# Reading a nanobody interface, change by change

A tryptophan sits in a loop of the target, its broad ring next door to an acidic aspartate. The target is a helix-turn-helix transcriptional regulator from Alphaproteobacteria, and the binder is a nanobody.

Target sequence: MLTPALSRAARALLDWSQEQLAEASHLGLSTVRDFERGRRVPSHNNLAGIERALRDAGIDFTPENGGGAGVRFRVRADGAQGEH

Starting nanobody: QVQLQESGGGLVQAGGSLRLSCTTSGFVSSIKAVSWFRQAPGEEREFVGAILLSSGRTYYADSVKGRFTISRDNAKNTFYLQMNSLKTEDTAVYYCAAALIFTGNFDLPERWDYWGQGTQVTVSS

A model of the two together, with the target as the first chain:
Amino acid sequence: MLTPALSRAARALLDWSQEQLAEASHLGLSTVRDFERGRRVPSHNNLAGIERALRDAGIDFTPENGGGAGVRFRVRADGAQGEH
Amino acid sequence: QVQLQESGGGLVQAGGSLRLSCTTSGFVSSIKAVSWFRQAPGEEREFVGAILLSSGRTYYADSVKGRFTISRDNAKNTFYLQMNSLKTEDTAVYYCAAALIFTGNFDLPERWDYWGQGTQVTVSS
Repeated sequence: MLTPALSRAARALLDWSQEQLAEASHLGLSTVRDFERGRRVPSHNNLAGIERALRDAGIDFTPENGGGAGVRFRVRADGAQGEH
Repeated sequence: QVQLQESGGGLVQAGGSLRLSCTTSGFVSSIKAVSWFRQAPGEEREFVGAILLSSGRTYYADSVKGRFTISRDNAKNTFYLQMNSLKTEDTAVYYCAAALIFTGNFDLPERWDYWGQGTQVTVSS
């Protein structure tokens, strides 16, 4: 279910590096990097670990509903570009 | 260590405006986000809004969206909370906070690493 694109999108919302995601997932940096590059499919347990780390960090994954899968914060607060 | 100091609180009539400032000092290069929380007597600290330093993206609680705006000065060491259309329920001590890591749990006070001392805002009818 978790895809490279969804993982990259979730990290962007959090402003996390791949290293930070790897640390939160208890995985090596190369495992996260190769997954997000589409170079290698992680084991089932490793993929679940990445997804759990992102959910624990407050990411909500929305199901495909004709518009494709997506990511958002679980907290109900709207984002906006820096305003004055 | 990071230090935060709020200023700009005071007494204002409902419908009025007030701008709070949060000045950061110390190891400020490690900060990823700055937020505002508020606490009314007998209540828990309530999330008001946050700014992510890398992008300037801001987030607001539904109760203040459209009325409050967070911004950052050109020197990047002072953050503002512009509060417009103030209501009596906005009366609280306002705190700024900083986080070394940003999470989607940004409404939880325990996710913020450094806190200011607070500044009182009182909105009278």

Every structure and effect on binding described here comes from computation rather than experiment. Residues are numbered sequentially along each chain, not by an antibody scheme. All changes are in the binder, and each candidate is compared with the parent sequence, the best design up to that point.

## L52F, S54P and R57S

Problem: In CDR2, Leu52 rests against target Asp15, Ser54 hydrogen-bonds to it, and Arg57 grazes target Ala12, Ala80 and Gln81. What happens with phenylalanine, proline and serine in their places?

Solution: Predicted binding is reduced. No reliable pose emerges, and the three effects cannot be separated.

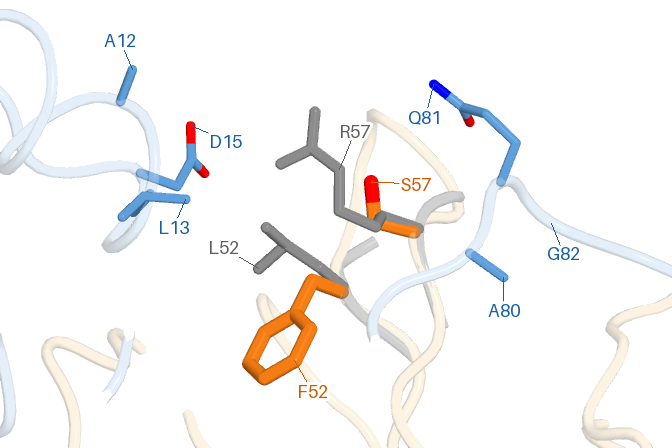
R57S and L52F overlaid on the parent pose, with old side chains gray, new ones orange and target residues, including Ala12 and Asp15, blue. The close-ups each come from a single predicted structure, whose polar contacts are dashed; only those that persist from model to model count as bonds in the text.

## G56W

Problem: Gly56 of CDR2 only brushes target Gln81 and Gly82. Does a large ring make a difference?

Solution: Predicted binding is essentially unchanged, and the parent sequence stays. Trp56 lies against target Gly82 and His84 and forms a backbone hydrogen bond with Gly82. These contacts apparently add little, perhaps because the target's tail is flexible.

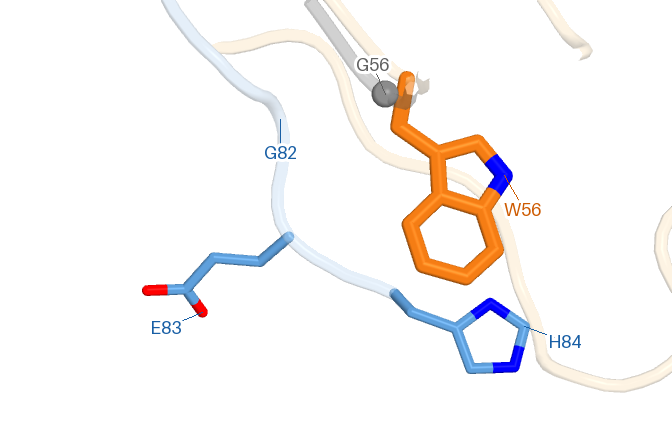
G56W beside target Gly82, Glu83 and His84.

## L52Y

Problem: Leu52 of CDR2 leans on target Asp15. How does tyrosine compare?

Solution: This candidate is a poorer predicted binder and cannot be placed with confidence. Together with the phenylalanine candidate, it suggests there is little room for a ring here.

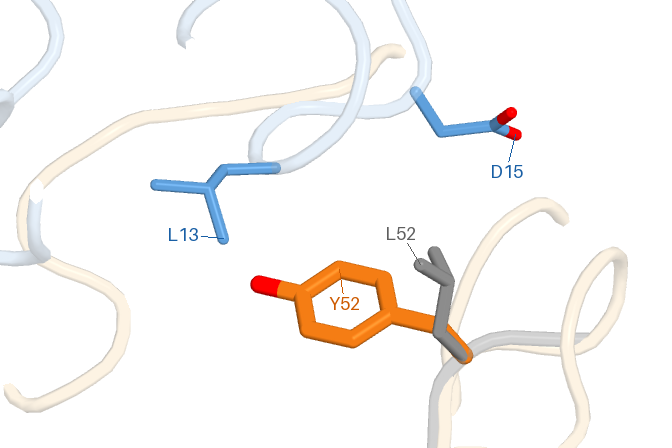
L52Y overlaid on the parent pose near target Leu13 and Asp15.

## Y59L

Problem: Tyr59 of CDR2 lies against target Phe73 and Gly79. What does the smaller leucine do?

Solution: Predicted binding is greatly improved, and Y59L joins the parent sequence. Leu59 only skims target Phe73 and His84, but the binder shifts. Its Ser55 gains backbone and side-chain hydrogen bonds to target Asp15, and its Ser54 now bonds to Asp15 through the backbone instead of the side chain. Binder Thr58 loses a hydrogen bond to target Ala80, and binder Lys65 loses its packing against target Asp78. Removing the ring may let CDR2 settle around the aspartate.

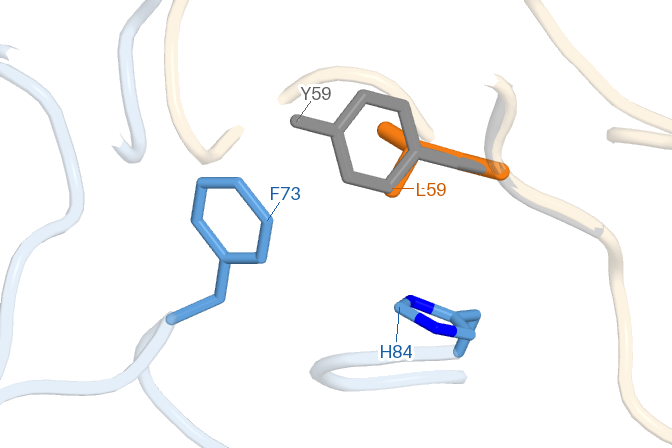
Y59L near target Phe73 and His84, with the old binder overlaid on the new pose.

## R57V, G104I and L108W

Problem: Binder Arg57 now hydrogen-bonds to the backbone of target Ala12 and Leu13 and rests on Leu13. In CDR3, Gly104 pairs backbones with target Ala57, and Leu108 touches target Arg76. What follows from valine, isoleucine and tryptophan here?

Solution: The combination is predicted to be severely damaging, with no dependable pose. Lost hydrogen bonds or crowding could each contribute.

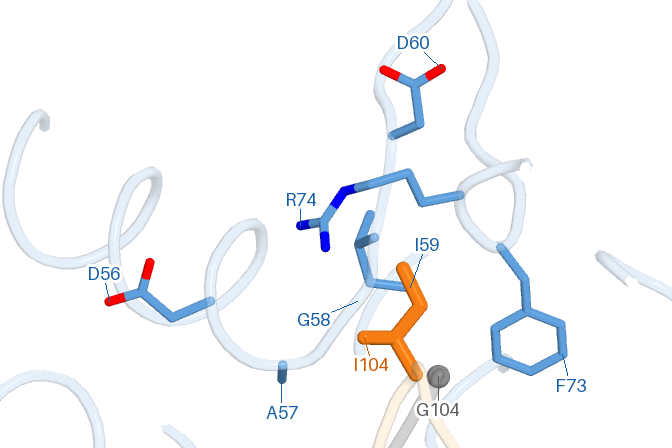
G104I overlaid on the parent pose near target Ala57, Gly58 and Phe73.

## R57V

Problem: What if valine alone replaces binder Arg57, the partner of target Ala12 and Leu13?

Solution: Predicted binding is sharply reduced. The binder moves, and Val57 finds no lasting contact. Arginine probably suits the backbone carbonyls at the end of this target helix, to which a valine side chain cannot donate hydrogen bonds.

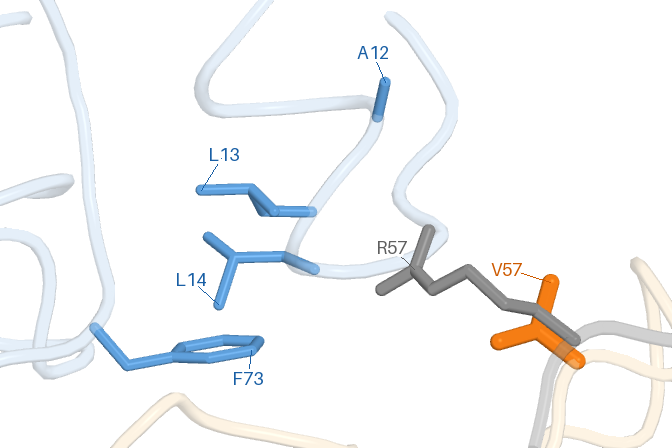
R57V with target Ala12, Leu13, Leu14 and Phe73.

## I101Y

Problem: Ile101 of CDR3 sits against target Trp16. How does an aromatic partner fare?

Solution: Tyrosine is expected to hurt badly, and the binder's placement becomes uncertain. Rings can stack, but this one may be too large for the space.

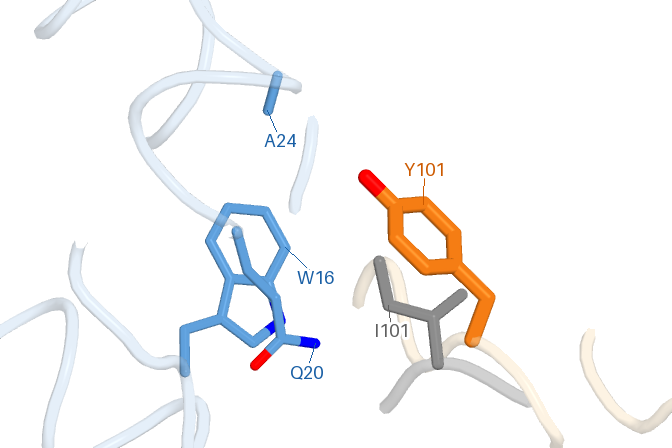
I101Y overlaid on the parent pose near target Trp16, Gln20 and Ala24.

## S54K

Problem: Ser54 of CDR2 makes a backbone hydrogen bond to target Asp15. What is the effect of lysine?

Solution: The change is predicted to be advantageous and is carried forward. Lys54 keeps the bond and also lies along target Asp15 and Ser17. Its length likely adds useful packing, and its positive charge may suit the aspartate.

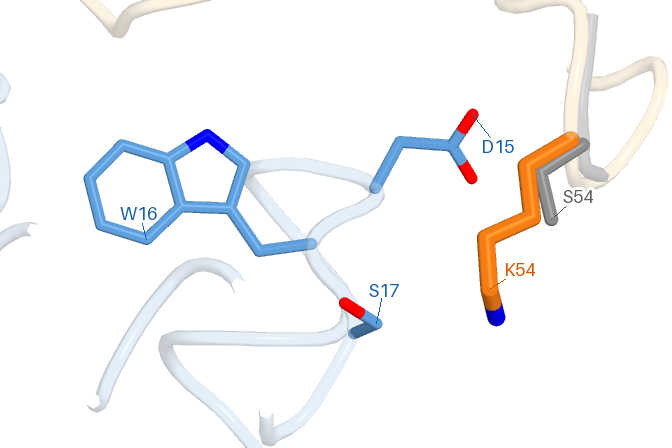
S54K beside target Asp15, Trp16 and Ser17.

## R57E

Problem: Binder Arg57 still bonds to the backbone of target Ala12 and Leu13. What does reversing its charge do?

Solution: The result is a far poorer predicted binder, lacking a trustworthy pose. Glutamate, like valine, presumably fails to supply the donors those carbonyls need, and it may also repel them.

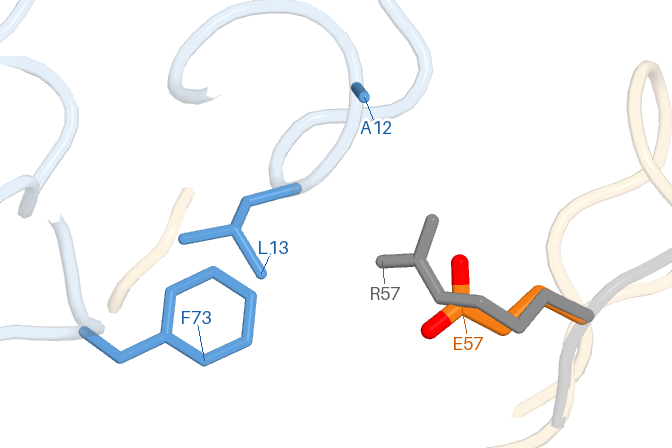
R57E overlaid on the parent pose near target Ala12, Leu13 and Phe73.

## I101V

Problem: Binder Ile101 contacts target Trp16. Does shortening it by one carbon matter?

Solution: Valine is predicted to be tolerated, with no clear gain, so isoleucine stays. Val101 still reaches Trp16, suggesting that a compact aliphatic group is enough.

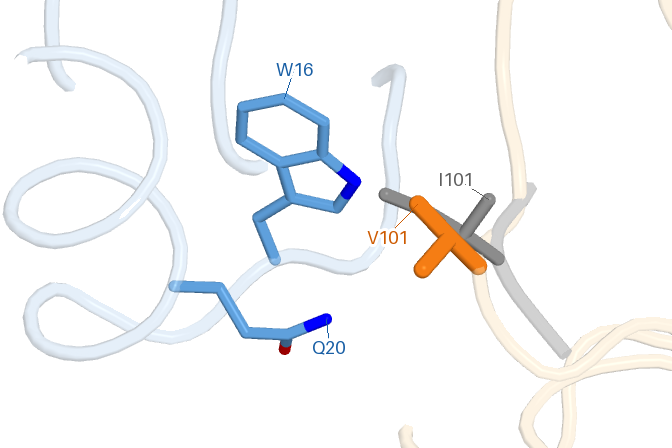
I101V beside target Trp16 and Gln20.

## L52V, G104E and D107Y

Problem: Binder Leu52 touches target Asp15, while in CDR3 Gly104 bonds to the backbone of target Ala57 and Asp107 forms a salt bridge with target Arg76. How do valine, glutamate and tyrosine compare?

Solution: Predicted binding is greatly reduced, and no pose is convincing. Both candidates that replace Gly104 fare badly, hinting that a side chain obstructs the backbone pairing, though neither isolates that change.

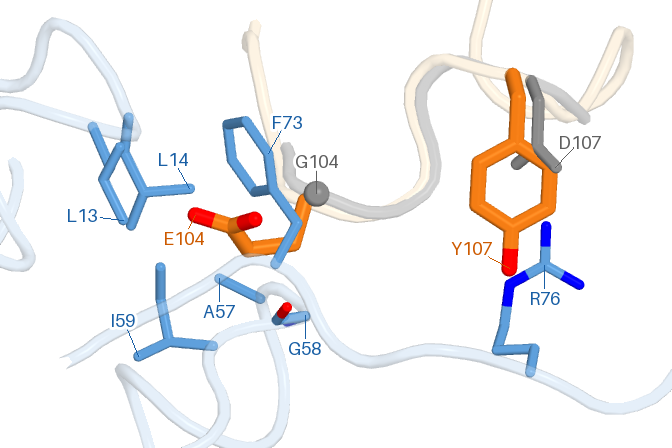
G104E and D107Y overlaid on the parent pose near target Ala57, Phe73 and Arg76.

## F102V

Problem: Phe102 of CDR3 contacts target Leu14 and Phe73 and makes a backbone hydrogen bond to target Trp16. What happens with valine?

Solution: It is expected to hurt considerably. Val102 retains the Leu14 contact and the bond but loses Phe73, and the binder shifts. The ring seems necessary to span both hydrophobic residues.

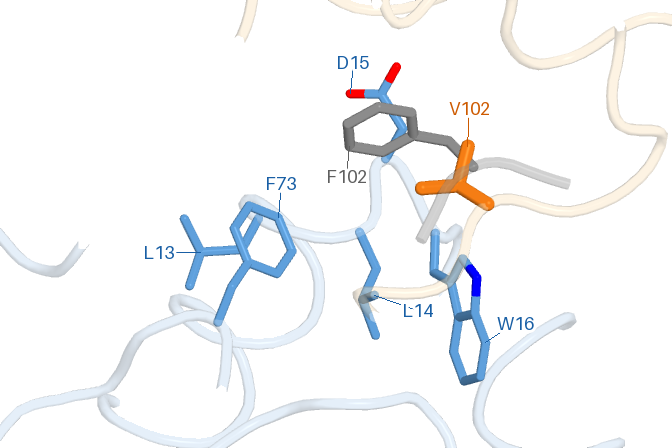
F102V with target Leu14, Trp16 and Phe73.

## K54Y

Problem: Binder Lys54 lies along target Asp15 and Ser17, with a backbone bond to Asp15. How does tyrosine perform there?

Solution: Predicted binding is strongly reduced, and the complex cannot be modelled reliably. A rigid, neutral ring may fit less readily than small serine or flexible lysine.

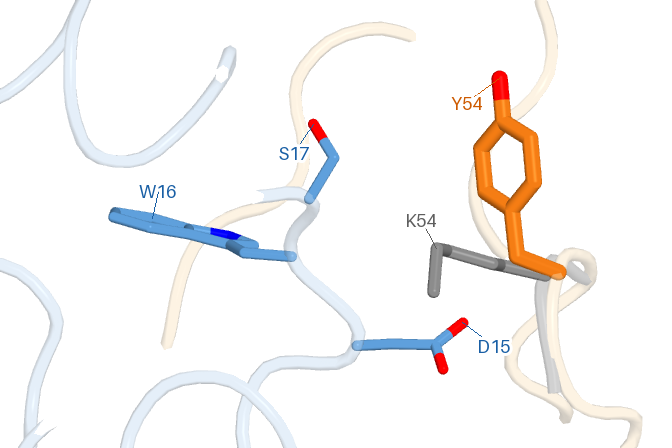
K54Y overlaid on the parent pose near target Asp15, Trp16 and Ser17.

## S55T

Problem: Ser55 of CDR2 holds target Asp15 through both backbone and side chain. What does threonine's extra methyl group do?

Solution: This is a poorer predicted binder. Thr55 keeps the side-chain hydrogen bond and presses against Asp15, but the backbone bond disappears, possibly because the methyl holds the loop away.

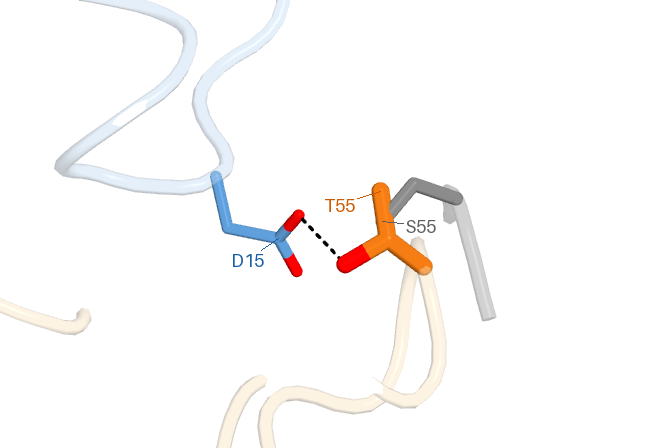
S55T beside target Asp15.

## S55D

Problem: Binder Ser55 bonds twice to target Asp15. What if it becomes aspartate?

Solution: The change is predicted to be highly damaging and leaves the pose unresolved. Repulsion between neighboring carboxylates and loss of the hydroxyl donor are plausible causes.

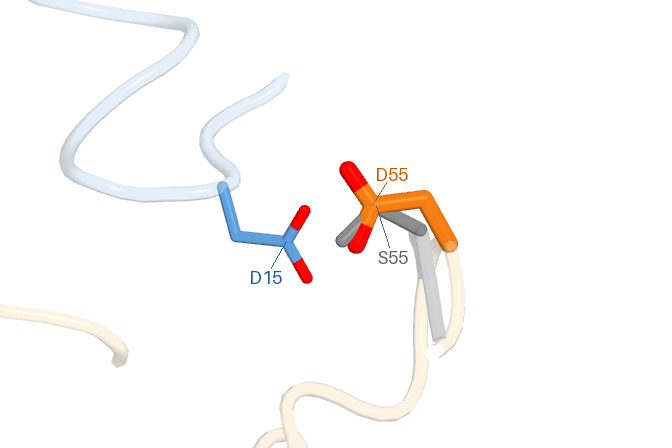
S55D overlaid on the parent pose near target Asp15.

## K54R, N105I and L108D

Problem: Binder Lys54 contacts target Asp15 and Ser17. In CDR3, Asn105 grazes target Asp56, Ala57, Gly58 and Arg74, and Leu108 rests on target Arg76. What do arginine, isoleucine and aspartate do together?

Solution: Predicted binding is improved, and all three enter the parent sequence. Arg54 keeps lysine's contacts and adds target Trp16, although it approaches the like charge of target Arg11. Ile105 settles against target Gly58, while Asp108 hardly reaches Arg76. The added packing may explain the gain, but no single change can be credited.

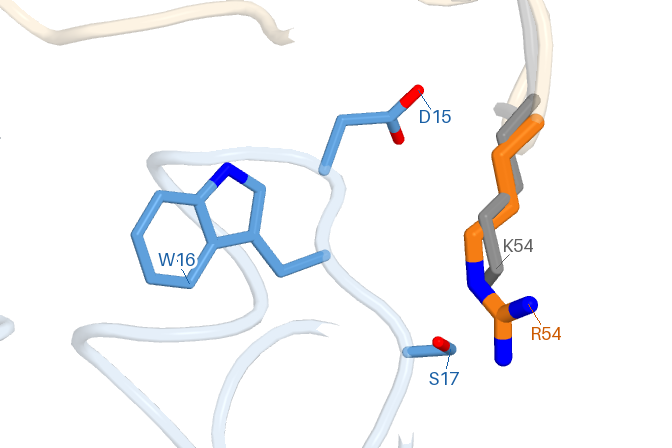
K54R beside target Asp15, Trp16 and Ser17.

## F102V alongside Arg54, Ile105 and Asp108

Problem: Binder Phe102 still bridges target Leu14 and Phe73. How does valine fare in this parent sequence?

Solution: Predicted binding is reduced, though less steeply than before. Val102 again keeps Leu14 and the backbone bond to target Trp16 while losing Phe73, which supports the idea that the ring's reach matters.

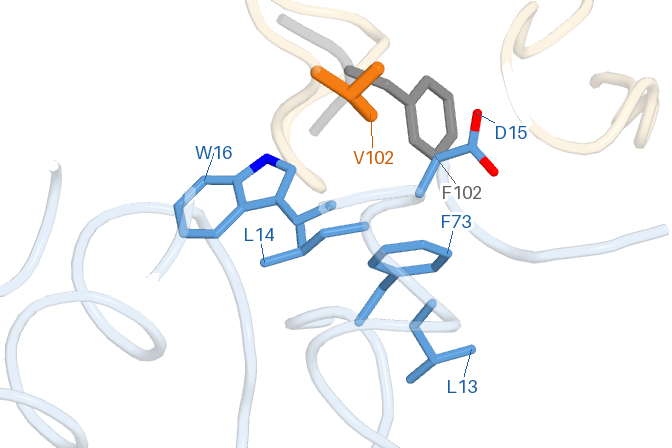
F102V among target Leu14, Trp16 and Phe73.

## What this target wants from a binder

The best design carries S54R, Y59L, N105I and L108D. It is a far better predicted binder than the start, with a moderately confident modelled interface.

Its sequence: QVQLQESGGGLVQAGGSLRLSCTTSGFVSSIKAVSWFRQAPGEEREFVGAILLRSGRTLYADSVKGRFTISRDNAKNTFYLQMNSLKTEDTAVYYCAAALIFTGIFDDPERWDYWGQGTQVTVSS

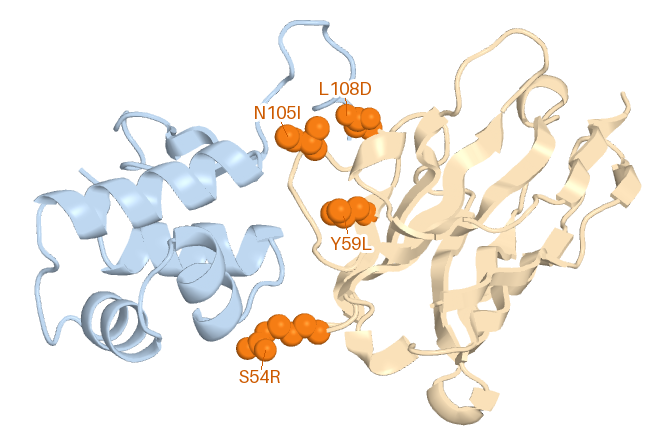
The whole final complex, with the target pale blue, the binder pale orange and side chains that differ from the start as orange spheres.

In CDR2, the predictions favor a close fit around target Asp15: leucine at 52, a long, positive side chain at 54 and serine at 55. They also favor Arg57 for bonding to the backbone of target Ala12 and Leu13, and leucine over tyrosine at 59, beside target Phe73.

In CDR3, they favor isoleucine or valine at 101 against target Trp16, and phenylalanine at 102 across target Leu14 and Phe73. Binder Gly104, Ile105 and Asp108 have support only from combined changes, and binder Phe106 touches Phe73 but is untested.

The predictions argue against aromatic rings at binder positions 52, 54 and 101, acidic residues at 55 and 57, threonine at 55, and valine at 57 or 102.